Substitutions in a nanobody against sporulation initiation phosphotransferase F

The target is bacterial sporulation initiation phosphotransferase F: MGNERKKILVVDDEVLIGITLRIVLSSEGAVEYAANGKEALEKIAGATYDVFIVDMNMPIMNGMEFYKEAVKTFSGIKERIIFFTGTCEESCLSFFREHKLRYLAKPSEPEYLKDSVREILEQNQTLIVNS

The starting nanobody, numbered sequentially along its chain, is: QVQLQESGGGLVQAGGSLRLSCAVSGSFRRIQNMGWYRQAPGKQREFVASININGNANYRDSVKGRFTISRDNAKNTVYLQMNSLKPEDTAVYYCNALAYGPNVSAGIDDYWGQGTQVTVSS

Backbone model:
């Protein structure tokens, strides 16, 4: 356990969200950024992440499309993802309901976001030991 | 255990009004979204209105301007004010909550009330 720092991937097309969440979540882990779902898929192919914070509405590949692709190759994504999105129509709510996914409405109190990240980290304590 | 208690249903004449209430009790941490769904006999359950923790509301097109959803976060209660009711609004109305339960390892879950009948006579 020691000094291993957890890795958080923020997937959002608004750069200011990435900058803000890096500041807000700095105490929880190292924050990396992807501007859309396609960039996020490329990053998870090359690295392991402990938490994903994903917007629903993004160009190129949206949050729902990202999740549907990611579950095919990264089996732990469901337990590590938090959707962080603004107004959410019924199709969006139905998606969260059907898959039992974590969701926070934008804007959110920073502490709710931190709590959700901590819950994922506690729930999914890494059993992978670097050898 | 999370429980949803609906009230306010009944029989009303077309053009009339009803106010539905739904209170959430039991063991939960945060309620991200609350809403109302309805089901007429022989039809699928359909979305009516929802409101998130920040107060942002969404409505089914056919009820916009007639129905108003609101929530009291301190009381964990959602309301549906239904005005200008039409016979096609006749259905069982179900309260829904998307909430984090007491179990830290679980994602968001949905919880449903038992439903309250709304009948609009012509």
């Amino acid at each position: 356990m020691g000094n291993e720092r957890k890795k958080i991937l923020v997937v959002d097309d608004e750069v200011l969200i990435g900058i803000t969440l890096r500041i807000v979540l700095s105490s929880e882990g190292a924050v990396e950024y992807a501007a859309n779902g396609k960039e996020a898929l490329e990053k998870i192919a090359g690295a392991t992440y402990d938490v994903f914070i994903v917007d629903m509405n993004m160009p190129i590949m949206n949050g729902m499309e990202f999740y549907k692709e990611a579950v095919k190759t990264f089996s732990g994504i469901k337990e590590r993802i938090i959707f962080f999105t603004g107004t959410c129509e019924e199709s969006c709510l139905s998606f969260f309901r059907e898959h039992k996914l974590r969701y926070l409405a934008k804007p959110s109190e920073p502490e709710y976001l931190k709590d959700s990240v901590r819950e994922i980290l506690e729930q999914n304590q890494t059993l992978i030991v670097n050898s | 255990q999370v429980q949803l208690q609906e009230s306010g249903g009944g029989l009303v004449q077309a053009g009339g009004s009803l106010r539905l209430s739904c209170a959430v009790s039991g063991s939960f941490r945060r309620i991200q979204n609350m809403g109302w769904y309805r089901q007429a006999p022989g039809k699928q359950r359909e979305f009516v209105a929802s409101i998130n923790i920040n107060g942002n509301a969404n409505y089914r097109d056919s009820v916009k301007g007639r129905f108003t959803i609101s929530r009291d976060n301190a009381k964990n209660t959602v309301y549906l004010q239904m005005n200008s009711l039409k016979p096609e609004d006749t259905a069982v109305y179900y309260c829904n909550a998307l909430a984090y339960g007491p179990n830290v390892s679980a994602g968001i879950d949905d919880y449903w009330g038992q439903g309250t009948q709304v009948t609009v006579s012509s």

All structures and effects on binding described here are computed estimates, and none has been tested by experiment.

1. N54S+N96L changes the binder's CDR2 and CDR3. N54 hydrogen-bonds to the backbone of target K106 and P107, and N96 to target R97. Predicted binding is greatly reduced, so the starting design remains the incumbent. The variant cannot be placed reliably on the target. Losing those hydrogen bonds is a plausible cause, but neither substitution can be blamed individually.

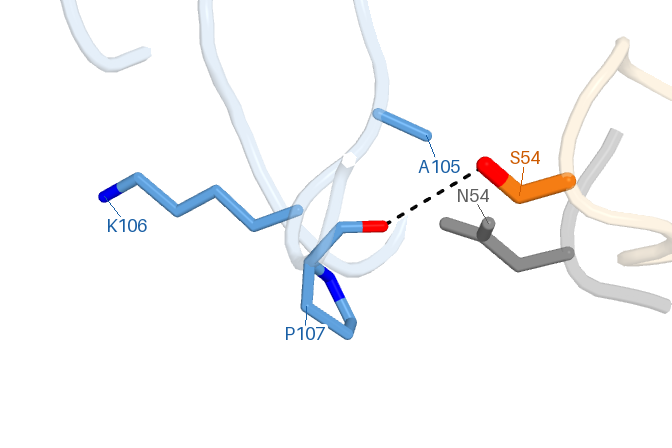
N54S near target A105, K106 and P107, with the old side chain gray, the new one orange and target residues blue. Here and below, any dashes link polar atoms that lie close in one sampled model; some don't hold up in repeat predictions, and the text doesn't count them.

2. In Q32E+Y100H, Q32 of CDR1 starts out against target Y103 and L104, hydrogen-bonded to the A105 backbone. Y100 of CDR3 rests on target R102 and bonds to the Y103 backbone. The variant ranks far better and becomes the incumbent. E32 keeps the glutamine's contacts, while H100 retains its backbone bond and trades the packing for a hydrogen bond to target Y112. Binder R30 also gains a bond to target S108. A compact polar ring may suit position 100, though this pair does not separate the two effects.

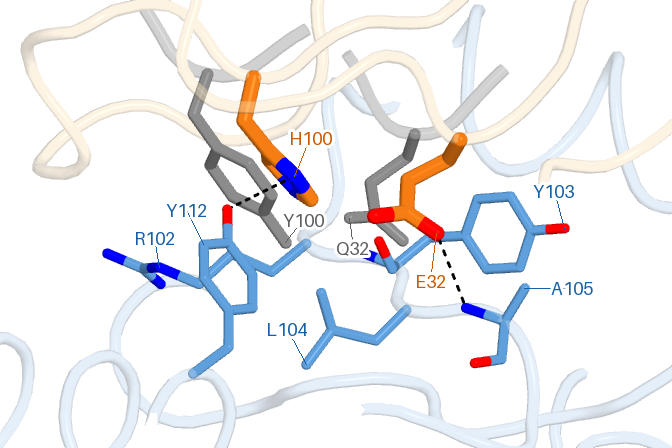
Q32E+Y100H with target R102, Y103, L104, A105 and Y112.

3. H100F replaces the histidine that bonds to target Y112 and the Y103 backbone. Predicted affinity falls. F100 lies against target R102 and Y103, but its ring has no polar atoms to keep the hydrogen bonds. Aromatic packing alone appears to be a poor replacement for them.

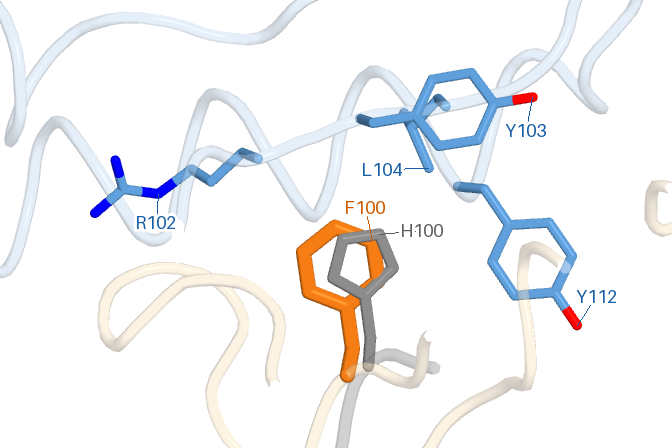
H100F beside target R102, Y103, L104 and Y112.

4. H100F+S105N repeats that substitution and also changes CDR3's S105, whose backbone bonds to target R102. The predicted loss against the incumbent is large. F100 now contacts target L104, and N105 meets target Q123 through packing and a backbone hydrogen bond. Since H100F alone costs less, the asparagine probably adds to the damage, perhaps by repositioning the loop.

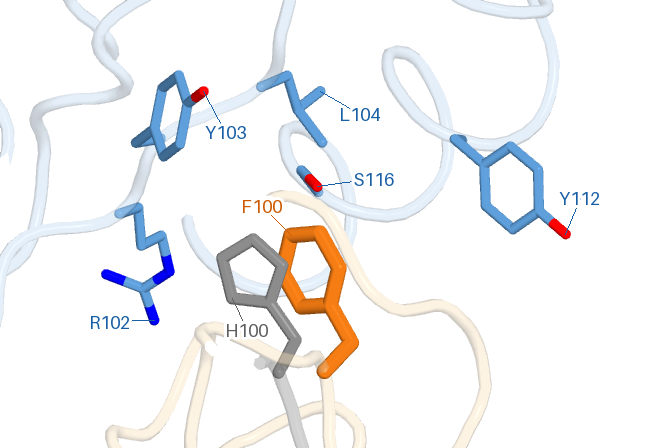
H100F among target R102, Y103, L104, Y112 and S116.

5. I53Q+D110S alters I53 in CDR2, which only grazes target A105, and D110 in CDR3, which forms a salt bridge with target R97. The modelled interaction gets much weaker. Q53 finds no stable partner, while S110 still touches and hydrogen-bonds to the arginine. The missing negative charge is a likely reason, although replacing the isoleucine may also matter.

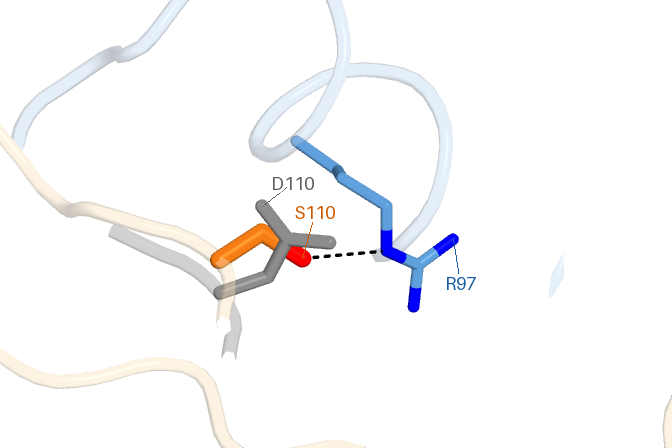
D110S next to target R97.

6. N33R puts a long, charged side chain in CDR1, where the asparagine rests against target L93. This variant ranks far worse, and its modelled position is uncertain. Arginine may be too bulky here, or its charge poorly tolerated beside a hydrophobic leucine, but there are no dependable contacts to decide the matter.

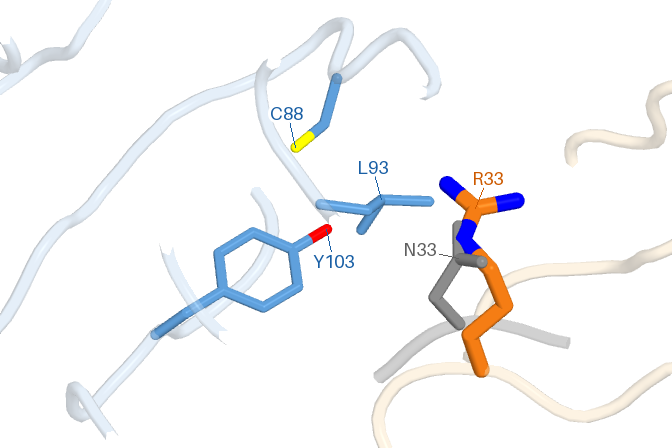
N33R with target C88, L93 and Y103.

7. N54G removes the CDR2 amide that bonds to the backbone of target K106 and P107. Predicted binding is reduced. G54 makes no lasting contact with the target, which suggests that the asparagine helps hold CDR2 against this target loop. Glycine's extra flexibility could add to the cost.

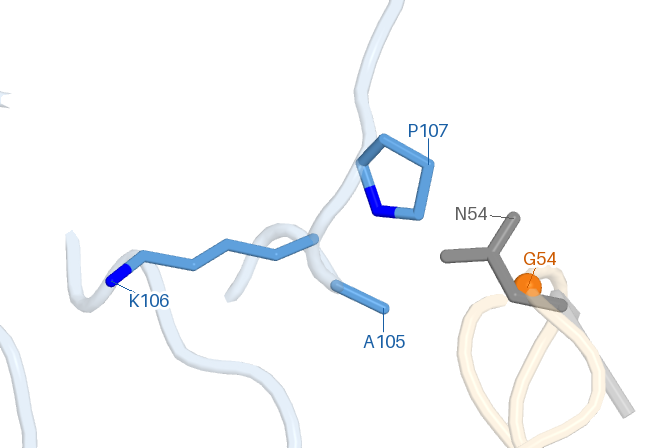
N54G beside target A105, K106 and P107.

8. G107D adds an acidic side chain at a CDR3 position that only brushes target K100, L101 and R102. Predicted affinity rises, and the incumbent now carries Q32E+Y100H+G107D. D107 lies against target R102 and forms a salt bridge with it, and binder A106 also settles against that arginine. The charge pairing apparently outweighs the contacts that binder I108 loses with target L101.

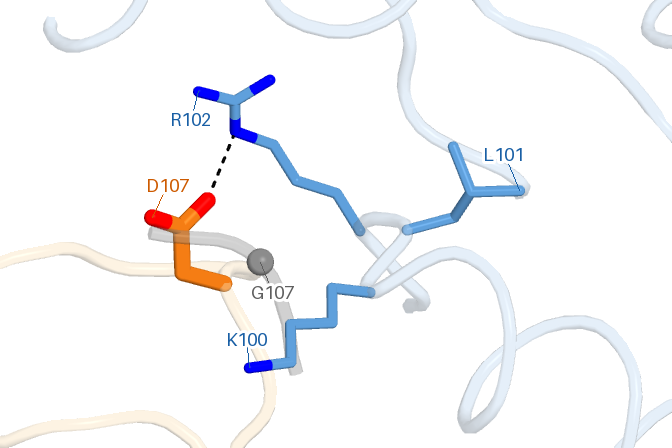
G107D with target K100, L101 and R102.

9. E32F+I108Y introduces two aromatic rings. E32 lies along target Y103, L104 and A105 and bonds to the A105 backbone, while I108 in CDR3 touches target F96. The result is a large predicted loss, with no trustworthy arrangement of the complex. Phenylalanine lacks the glutamate's polarity, and either ring might crowd the interface.

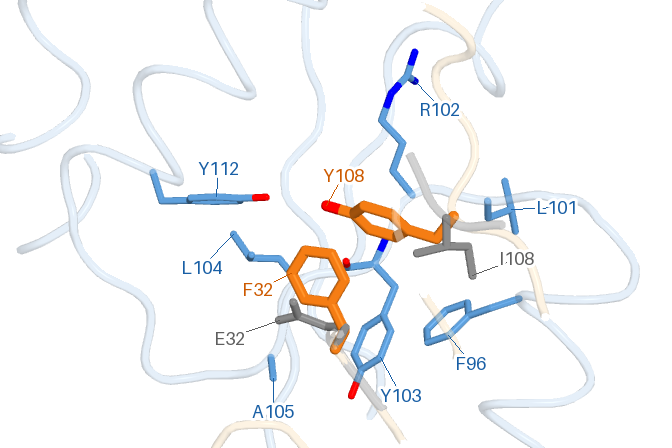
E32F+I108Y overlaid on the incumbent's pose, near target F96, Y103, L104 and A105.

10. E32Q+A106G restores glutamine beside the target's Y103 to A105 strand. It also trims CDR3's A106, which touches target R102 and pairs backbone to backbone with target Y103. Predicted binding is essentially unchanged, and the incumbent stays. Both positions give up some packing but keep their hydrogen bonds. Unless the effects cancel, the charge at 32 seems dispensable, pointing to Y100H as the likelier source of the gain in variant 2.

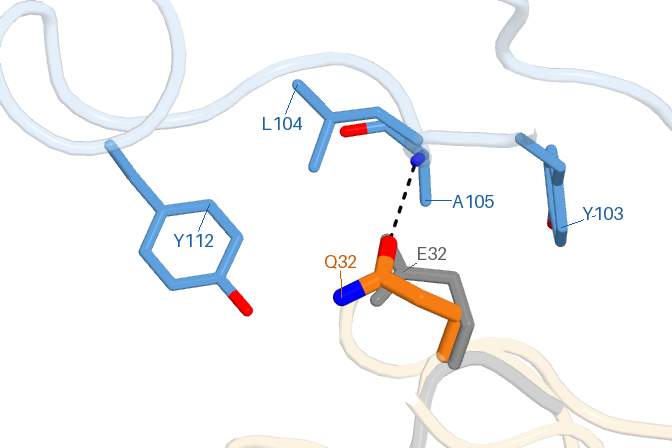
E32Q alongside target Y103, L104, A105 and Y112.

11. H100I puts a branched hydrocarbon in place of the histidine, which in this incumbent rests on target Y112 and bonds to both it and the Y103 backbone. Predicted affinity falls sharply. I100 has no persistent target contact, and binder R30 loses its bond to target S108. As with phenylalanine, hydrophobicity seems unable to replace the histidine's polar interactions.

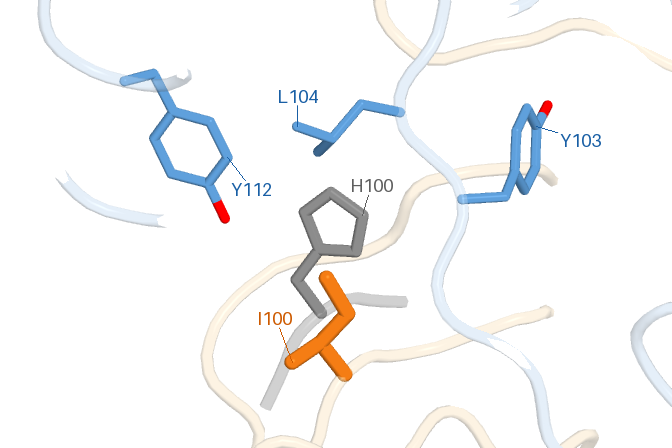
H100I near target Y103, L104 and Y112.

12. H100Y+D107G returns two CDR3 positions to their starting residues, replacing the histidine bonded to target Y112 and the aspartate paired with target R102. The variant ranks far worse. Y100 bonds to the target Y103 backbone but not to Y112, and G107 cannot form a salt bridge. Both losses probably contribute, and keeping E32 is not enough to offset them.

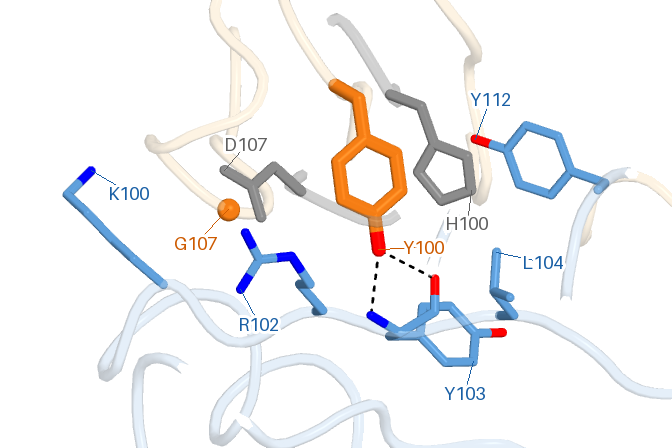
H100Y+D107G with target K100, R102, Y103, L104 and Y112.

13. R30K+E32L changes two CDR1 residues: R30 bonds to target S108 and leans on Y112, while E32 holds the target strand ending at A105. Predicted binding is greatly reduced. The nanobody shifts, leaving K30 without a stable contact and L32 touching only target Y103. The salt bridge from binder R29 to target E119 also disappears. The original polar contacts may help position CDR1, though the contribution of each is unresolved.

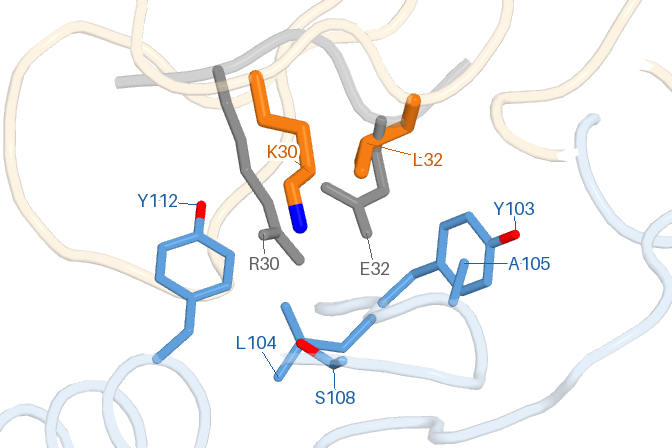
R30K+E32L with target Y103, L104, A105, S108 and Y112.

14. E32F+N103T replaces the glutamate bonded to the target A105 backbone, along with CDR3's N103, which scarcely reaches target E119. The modelled interaction gets much weaker, and no reliable binding geometry emerges. E32F is shared with variant 9, making it the main suspect, although it is not tested alone.

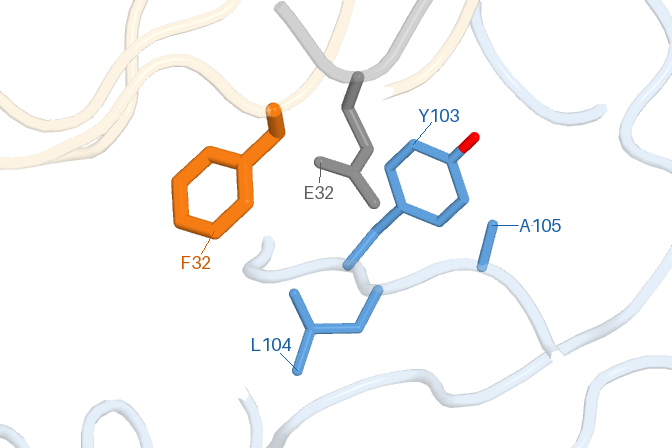
E32F beside target Y103, L104 and A105.

15. L98Y enlarges a CDR3 residue that sits against target R97. The outcome is a predicted loss. Y98 touches target F96, R97 and Y103 and bonds to the backbone of target F96 and L101. Meanwhile, binder A106 loses its packing against target R102 and its backbone bond to target Y103. The larger ring seems to gain its contacts at the expense of the loop's overall fit.

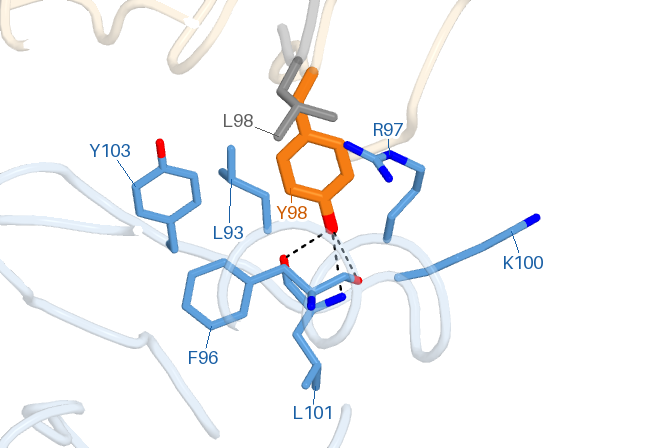
L98Y among target L93, F96, R97, K100, L101 and Y103.

16. R30L swaps in a nonpolar side chain for the arginine that bonds to target S108 and rests on Y112. Predicted affinity falls. L30 still touches target Y112, but the hydrogen bond is gone, as is the salt bridge between binder R29 and target E119. Packing alone is probably insufficient to position this part of CDR1.

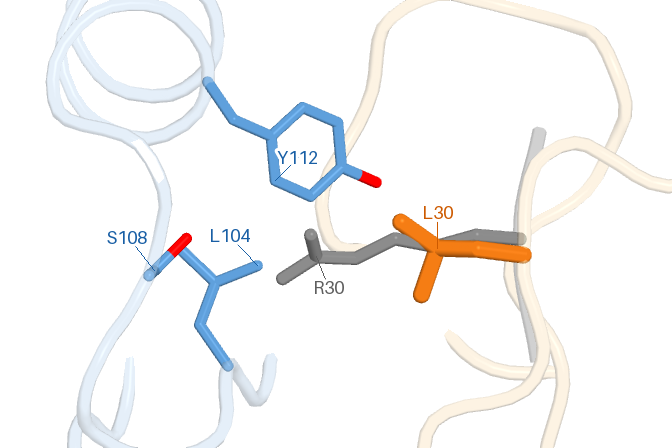
R30L near target L104, S108 and Y112.

17. R30S puts a small polar residue where the same arginine contacts target S108 and Y112. It ranks worse than the incumbent. S30 hydrogen-bonds to target Y112 instead of S108, and binder R29 switches its salt bridge from target E119 to D115. Together with the leucine and lysine variants, this suggests that arginine's reach and flat guanidinium group both matter.

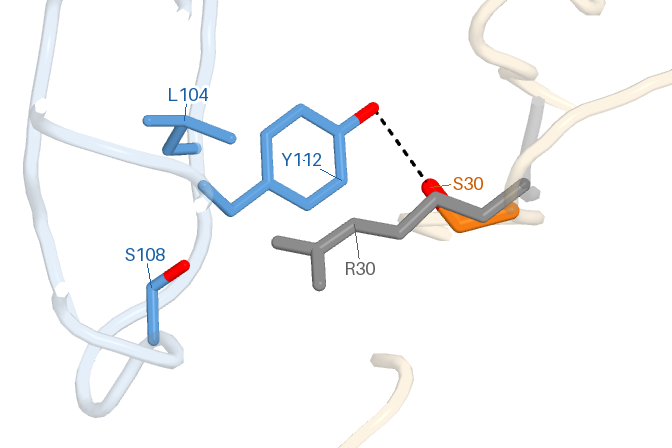
R30S near target L104, S108 and Y112.

The best design overall is variant 8, carrying Q32E+Y100H+G107D. It ranks far better than the start and has a confidently modelled interface. Its sequence is: QVQLQESGGGLVQAGGSLRLSCAVSGSFRRIENMGWYRQAPGKQREFVASININGNANYRDSVKGRFTISRDNAKNTVYLQMNSLKPEDTAVYYCNALAHGPNVSADIDDYWGQGTQVTVSS

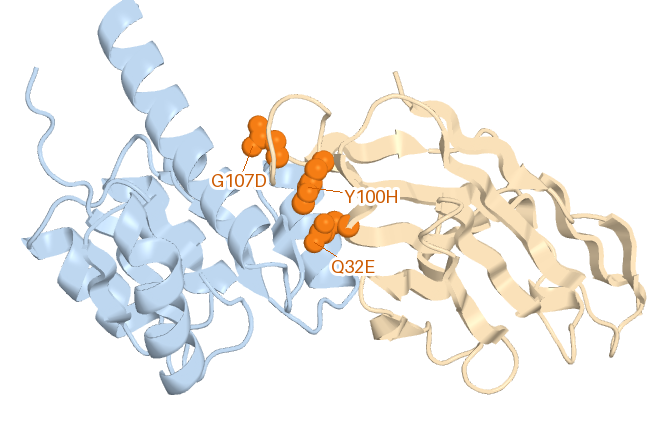
The whole final complex, with the target pale blue, the binder pale orange and the Q32E+Y100H+G107D side chains as orange spheres.

The predictions favor a binder that hydrogen-bonds to the target backbone between Y103 and P107 and places acidic side chains beside the target's arginines. In CDR3, that means histidine at 100 to link target Y103 and Y112, aspartate at 107 for target R102, and probably aspartate at 110 for target R97. In the other loops, they favor arginine at 30, glutamate or glutamine at 32, and asparagine at 33 and 54. Binder R29, paired with target E119, and framework Y37 and F47, against target E90, also carry the modelled interface, though no variant tests them.

The predictions disfavor nonpolar replacements at binder positions 30, 100 and probably 32, arginine at 33, and removing the side chain at 54. Leucine is preferred to tyrosine at 98, where extra local contacts come with lost backbone pairing nearby.